Designing a minibinder against a Corynebacterium PemK/MazF family toxin

The target was a type II toxin-antitoxin system toxin of the PemK/MazF family, from an unclassified Corynebacterium; the sequence may represent one domain of it.

Target sequence: MRKRFGERLRGWRDGAVRAFRGPDPLDDALLQLTEQLGLAVDDEAAGTTVREAVTAARPAADVARSIVYAPDMDGHADSGEIVYAPVRLDGETEESHERAVVVIGRHRQELLGALISADERHADDHRWLYIGTGAYESGARPSWVRLDKVLIVPESGIRRSGTVLPRRRFERIAHRLRSDHGWT

The starting binder had 70 residues and two helices: SLEELERRNQRLARAFIRTYRRFARRLRRLFEEGASPEDYIRFIRRYRRFLRRYAEREEEIEEMMEEAMQ

In silico complex, binder last:
Amino acid sequence: MRKRFGERLRGWRDGAVRAFRGPDPLDDALLQLTEQLGLAVDDEAAGTTVREAVTAARPAADVARSIVYAPDMDGHADSGEIVYAPVRLDGETEESHERAVVVIGRHRQELLGALISADERHADDHRWLYIGTGAYESGARPSWVRLDKVLIVPESGIRRSGTVLPRRRFERIAHRLRSDHGWT
Amino acid sequence: SLEELERRNQRLARAFIRTYRRFARRLRRLFEEGASPEDYIRFIRRYRRFLRRYAEREEEIEEMMEEAMQ
Repeated sequence: MRKRFGERLRGWRDGAVRAFRGPDPLDDALLQLTEQLGLAVDDEAAGTTVREAVTAARPAADVARSIVYAPDMDGHADSGEIVYAPVRLDGETEESHERAVVVIGRHRQELLGALISADERHADDHRWLYIGTGAYESGARPSWVRLDKVLIVPESGIRRSGTVLPRRRFERIAHRLRSDHGWT
Repeated sequence: SLEELERRNQRLARAFIRTYRRFARRLRRLFEEGASPEDYIRFIRRYRRFLRRYAEREEEIEEMMEEAMQ
């Protein structure tokens, strides 16, 4: 027999209060609420124990090239796909954090990626482009993508969920890279 | 111009964030008062309606930006 509905809500309330102290309090609480009400579909993605972190970024102009929307869901990650990778950019940090990254090209045998962030202070920062609301990292958040520097992403370290950035949003990325960073 | 449309989209994003924060405060109050399951379901419906309305407005601006890039 499933728990009484009131008992599920009480336990969820305690967990949700803890979630409100995280970086995404509303969406975390809604996720937990949805699960407790039986409205969620479980989506399990098994993490690998071997994930090479992103530790390098290059000025976007230094790696400028042709950019084309070409997500490939059946093979290798390509331009337009959103992938997830541990990122550690300060060079001496002991901890990396999984981040959402838009694939915008390839460099030799690695992916070129644009970092996604939901930090609203990016609205005042020309280095970042607003790409709309979406559940890129967690929840339906307004999000920005960094375009003055691109990440060099080891393909072995990515996690793919099959999420792609809509073409209209990707084309704004391409337009900014062409206009400001020498891409074609 | 594309720059003006981008500024409009940013203003829309800021309005979204303000409303998002109001939803977060309301949900916290529901937790603290031990609200009923019906209150939580109504909250979810209102939040989903807000997301839908915002997405519609974003789509309008994004269509204009796409046209401006031609």

The site on the target spanned a leucine-rich helical stretch (L26, L30, L33), acidic residues (D27, E120), a region of strands (Y130, T133, P142, W144) and an arginine-rich helix (R168, R169, R172). All structures and binding changes described here were computed, and none was confirmed by measurement.

1. The first candidate made the substitution A13->G in binder helix 1, where alanine had rested against target Y130. The binder with A13->G was predicted to be a weaker hit than the starting design, which remained the current lead. Glycine only grazed target Y130 and P142. Removing the methyl group probably cost both packing and helix stability.

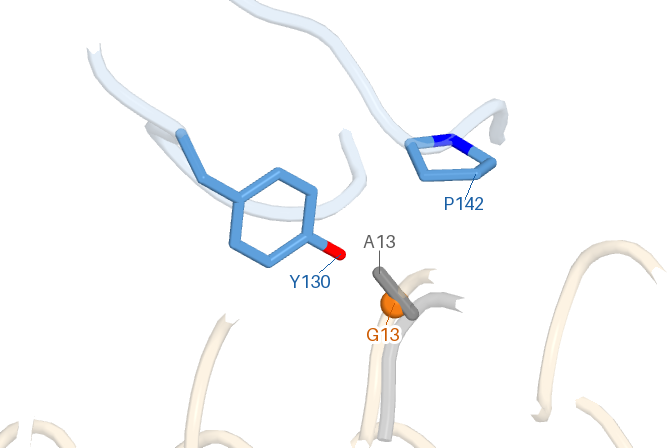
A13->G near target Y130 and P142, with the old side chain gray, the new one orange and target residues blue. Here and below, any dashes link polar atoms that lie close in one sampled model; the discussion ignores those that don't recur across predictions.

2. This candidate combined Q10->L, I17->D and F31->L in helix 1 with Y47->R in helix 2. On the target, binder Q10 had touched A123 and hydrogen-bonded to W144, I17 had contacted E120 and P142, F31 had met W12 and R13, and Y47 had engaged L26, D27 and L30. Grafting these onto the current lead was predicted to loosen its grip. Binder L10 lost the hydrogen bond, L31 had no stable contact, and R47 shifted to target L33 and Q36. Binder D17 put a negative charge beside target E120, a plausible penalty that was not tested alone.

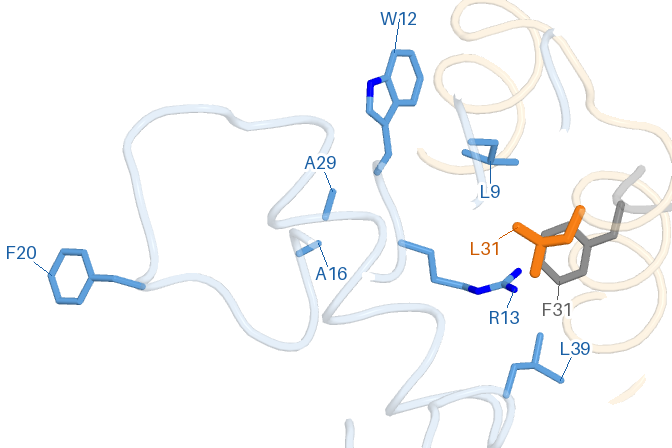
F31->L, with target residues including W12, R13 and F20.

3. R28->V replaced a helix 1 arginine that lay against target F20. The predicted verdict on this variant was detrimental. Valine still touched F20, so the contacts did not explain the result, although β-branched residues generally suit helices less well than arginine does.

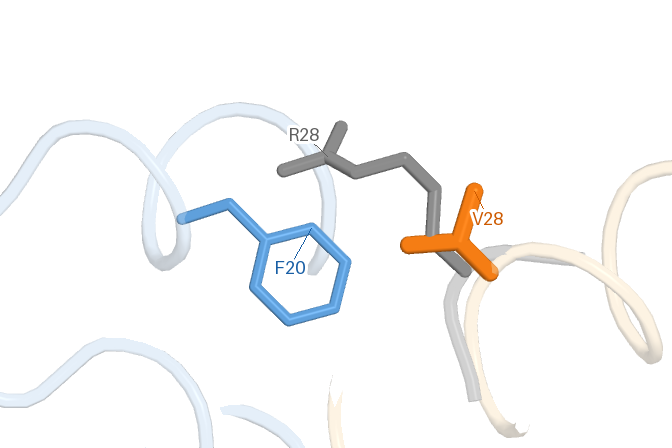
R28->V beside target F20.

4. Next came A24->I, P37->N and E62->Q. Binder A24 had touched target L26, P37 had touched target F5, and E62 had lain along target R168 and R169, forming salt bridges with R169 and R172. Against the current lead, the set was predicted to leave a far poorer binder. The complex could not be modelled reliably, so no new contacts could be read. Crowding at position 24 or lost charge at 62 may have contributed.

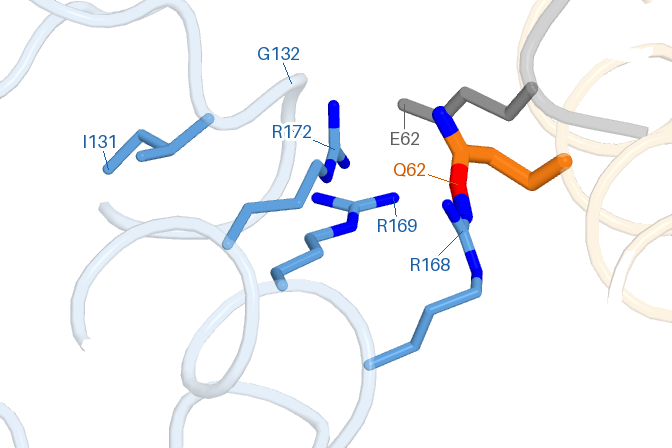
E62->Q, with target R168, R169 and R172.

5. N9->Y enlarged a helix 1 residue that had contacted only target Y130. This variant was predicted to be a stronger binder and became the current lead. The tyrosine packed against target Y130, I131 and R172 and hydrogen-bonded to the backbone of G132. Target R172 also exchanged its salt bridge with binder E62 for one with E6. The ring probably filled space between strand and helix that asparagine could not reach.

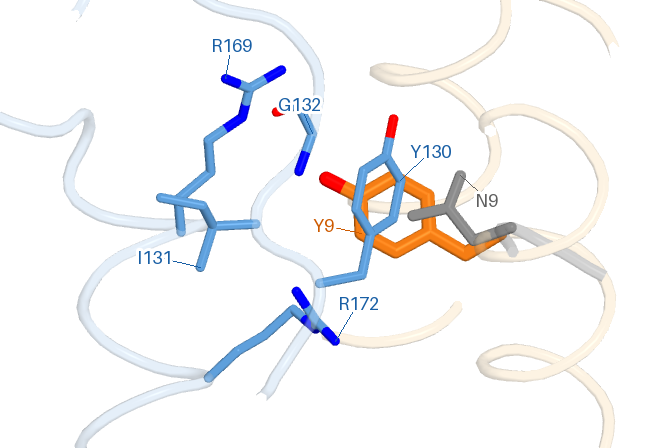
N9->Y, with target Y130, I131, G132 and R172.

6. This candidate carried R28->Q, F50->A and Y54->H. Binder R28 had touched target F20, F50 had made no lasting contact, and Y54 had hydrogen-bonded to target Y130 while resting on T133. The binder with these substitutions was a stronger predicted hit, and all three were carried forward. Binder H54 kept the T133 contact, whereas Q28 and A50 had no consistent partner. Contacts were lost rather than gained, leaving the improvement unexplained.

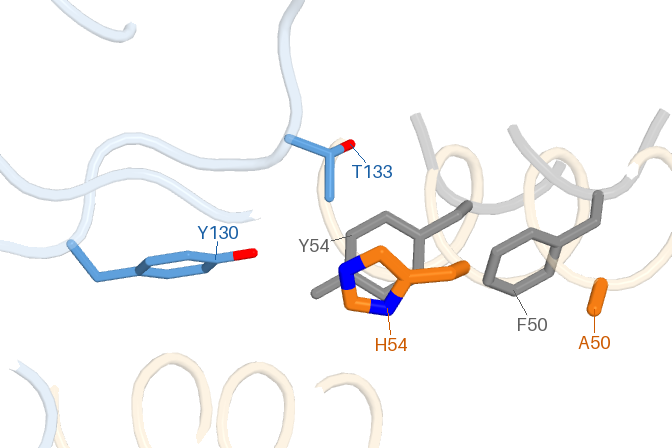
Y54->H and F50->A, with target Y130 and T133.

7. E6->D, I17->Y, Q28->F and M69->L were tried together. Binder E6 had paired with target R172, I17 had touched target E120, Q28 had been free, and M69 had lain across target E171, R172 and H175. Grafting them onto the current lead loosened its modelled grip. Binder D6 kept the salt bridge, F28 reached target F20, and Y17 added packing and hydrogen bonds to the backbone of target A118 and P142. Binder L69 retained only target H175, which may have mattered. Extra contacts evidently did not guarantee a better prediction.

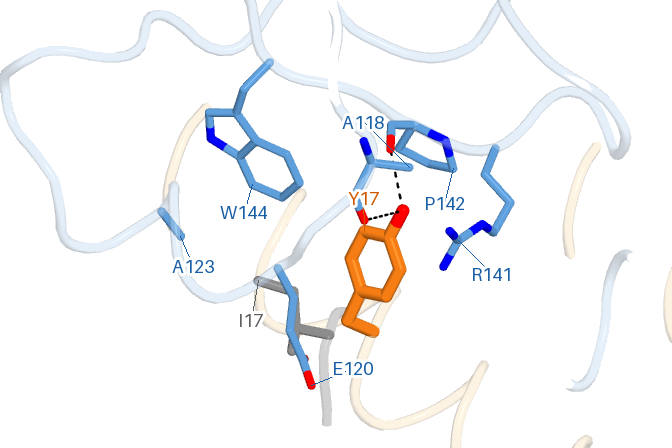
I17->Y, with target A118, E120, R141, P142 and W144.

8. Y20->R changed a helix 1 tyrosine that, in the current lead, contacted target Q36 and L37 and hydrogen-bonded to R141 and the Q36 backbone. The predicted verdict was beneficial, and this candidate became the current lead. Arginine formed salt bridges with target D24, D27 and E120 and packed against L26 and P142. Its positive charge probably complemented this acidic cluster as a neutral ring could not.

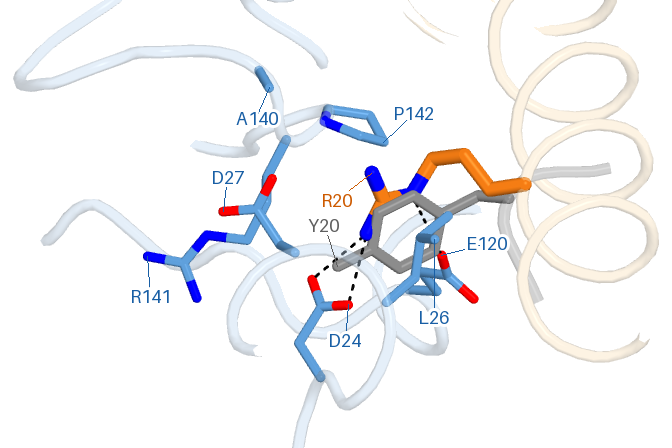
Y20->R, with target D24, L26, D27, E120 and P142.

9. This candidate combined Y9->H, Q10->E and F31->V. Binder Y9 had rested on target Y130 and R172, Q10 had lacked a persistent partner, and F31 had touched target R13 and V17. The set was predicted to leave binding about unchanged and was not kept. Binder H9 still met Y130 and hydrogen-bonded to R172, while V31 only brushed R13. Binder E10 gained hydrogen bonds to target W144 and the D124 backbone but sat near the like charge of D124. Gains and losses may have cancelled.

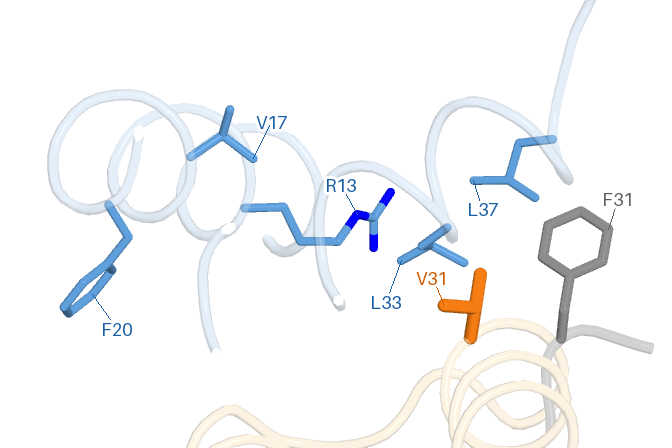
F31->V, with target residues including R13 and V17.

10. R21->H, I44->L and Y47->F came next. Binder R21 had formed a salt bridge with target E120, I44 had contacted target L33 and L39, and Y47 had covered target L26 and L30. This variant was predicted to be about as effective as the current lead, which stayed in place. Binder H21 hydrogen-bonded to E120, F47 kept L26, and L44 skimmed L30. These fairly conservative substitutions seemed tolerable together despite the thinner packing.

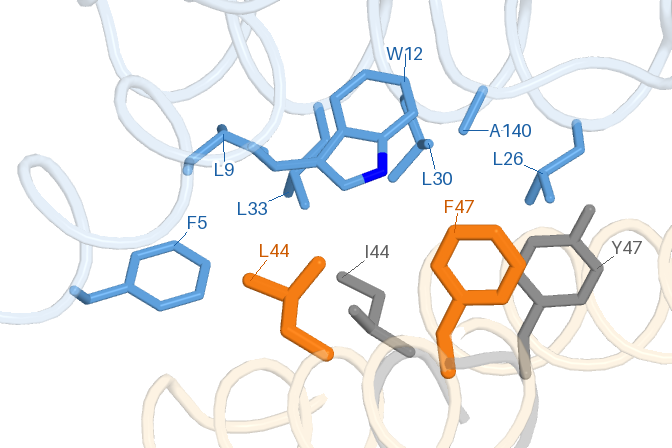
I44->L and Y47->F, with target residues including L26, L30 and L33.

11. E62->H replaced the helix 2 glutamate that lay against target R168 and formed a salt bridge with R169. The binder with E62->H was a weaker predicted hit. Histidine still touched both arginines, but the salt bridge vanished, as did the one between binder E58 and target R169. Negative charge probably mattered here, a reading consistent with the candidate containing E62->Q.

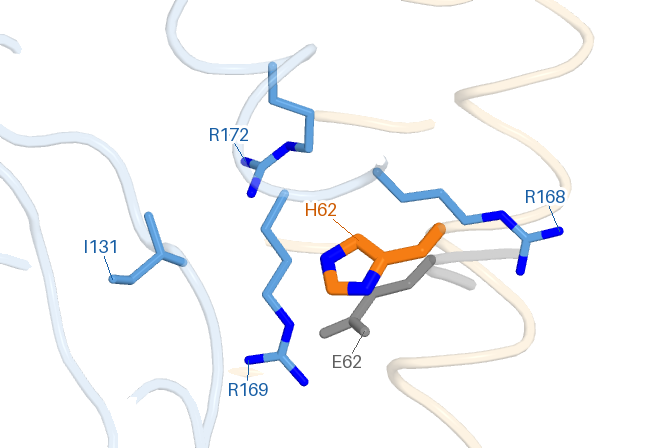
E62->H, with target R168, R169 and R172.

12. Y9->N, R20->Y, Q28->R and H54->Y restored four starting residues. Binder Y9 had contacted target Y130 and R172, R20 had bridged the acidic cluster, Q28 had by now touched target F20, and H54 had hydrogen-bonded to target Y130. Grafting these onto the current lead was predicted to loosen its grip greatly. Binder N9 kept only Y130, Y20 moved toward target L37, G38 and R141, and R28 and Y54 made little or no contact. Undoing the two individually favorable substitutions, at 9 and 20, probably explained much of the drop.

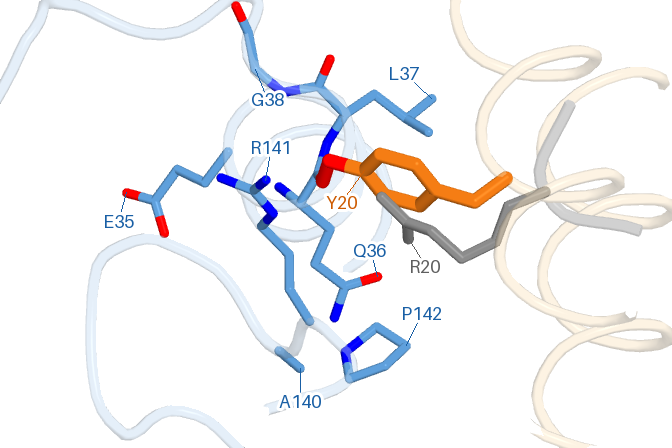
R20->Y, with target L37, G38 and R141.

13. A15->R altered a helix 1 position with no regular target contact. The predicted effect was inconsequential, and the current lead kept its alanine. Arginine found no partner either, presumably because this position faced away from the target.

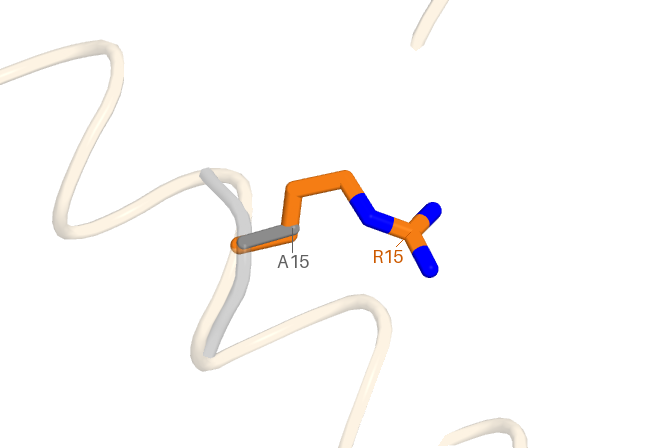
A15->R, with no target residue close enough to be drawn.

14. This candidate carried R20->L, F31->Y and E66->D. Binder R20 had paired with target D24, D27 and E120, F31 had touched target R13 and V17, and E66 had paired with target R168. Against the current lead, the set was predicted to leave a poorer binder. Binder D66 preserved its salt bridge, and Y31 hydrogen-bonded to the backbone of target R8 and W12. Binder L20 contacted target L37 and R141 instead of the acidic cluster, making the lost charge the likeliest cause.

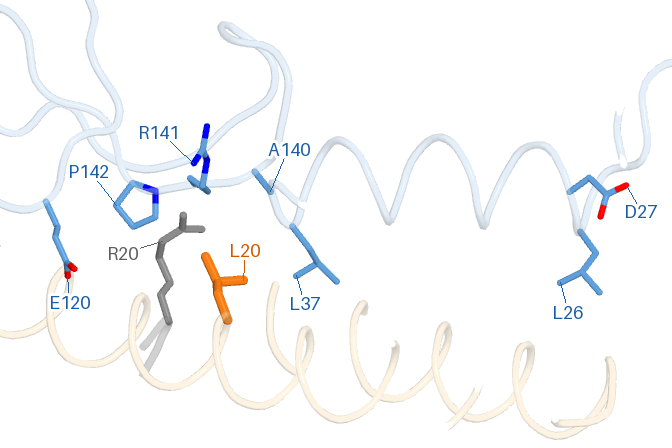
R20->L, with target D27, L37, E120 and R141.

15. R14->L, F31->R, F43->M and A55->L were combined. Binder R14 had bonded to target D124 and the A123 backbone, F31 had touched target R13 and V17, F43 had rested on target L30, and A55 had just reached target T133. This variant was predicted to be a stronger binder and became the current lead. Binder L14 packed against A123, L55 packed against T133, and Y9 regained its hydrogen bond to the target G132 backbone. These gains perhaps outweighed the slight contact of M43, the like charge of binder R31 near target R13, and the loss of binder R20's bridge to target E120. No substitution could be credited alone.

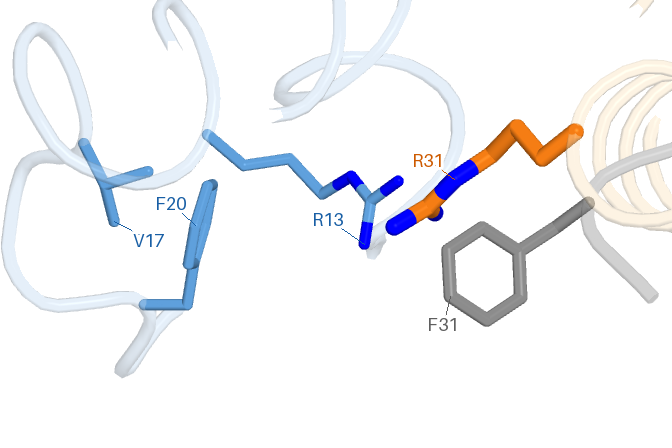
F31->R, with target R13, V17 and F20.

This last candidate was the best overall, with a confidently modelled interface and far better predicted binding than the start. It carried N9->Y, R14->L, Y20->R, R28->Q, F31->R, F43->M, F50->A, Y54->H and A55->L.

Final sequence: SLEELERRYQRLALAFIRTRRRFARRLQRLREEGASPEDYIRMIRRYRRALRRHLEREEEIEEMMEEAMQ

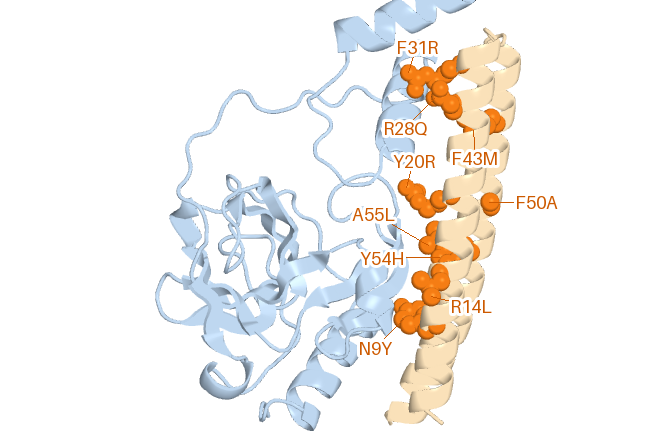
The final complex, with the target pale blue, the binder pale orange and side chains that differ from the start as orange spheres.

The predictions favored three features most clearly: arginine at binder position 20 facing target D24 and D27, an aromatic ring at 9 between target Y130 and R172, and glutamate at 62 beside target R169. Alanine at 13, against target Y130, was also preferred to glycine.

With less direct support, the final model used acidic binder residues at 6, 58 and 66 along the target's arginine-rich helix. Nonpolar or aromatic side chains at binder positions 17, 40, 44, 47 and 55 covered target P142, L33, L26 and T133, and binder M69 lay against target R172 and H175.

The predictions argued against removing the charge at binder position 20 or 62, and against glycine at 13 or valine at 28. More tentatively, they disfavored an acidic residue at 17, close to target E120.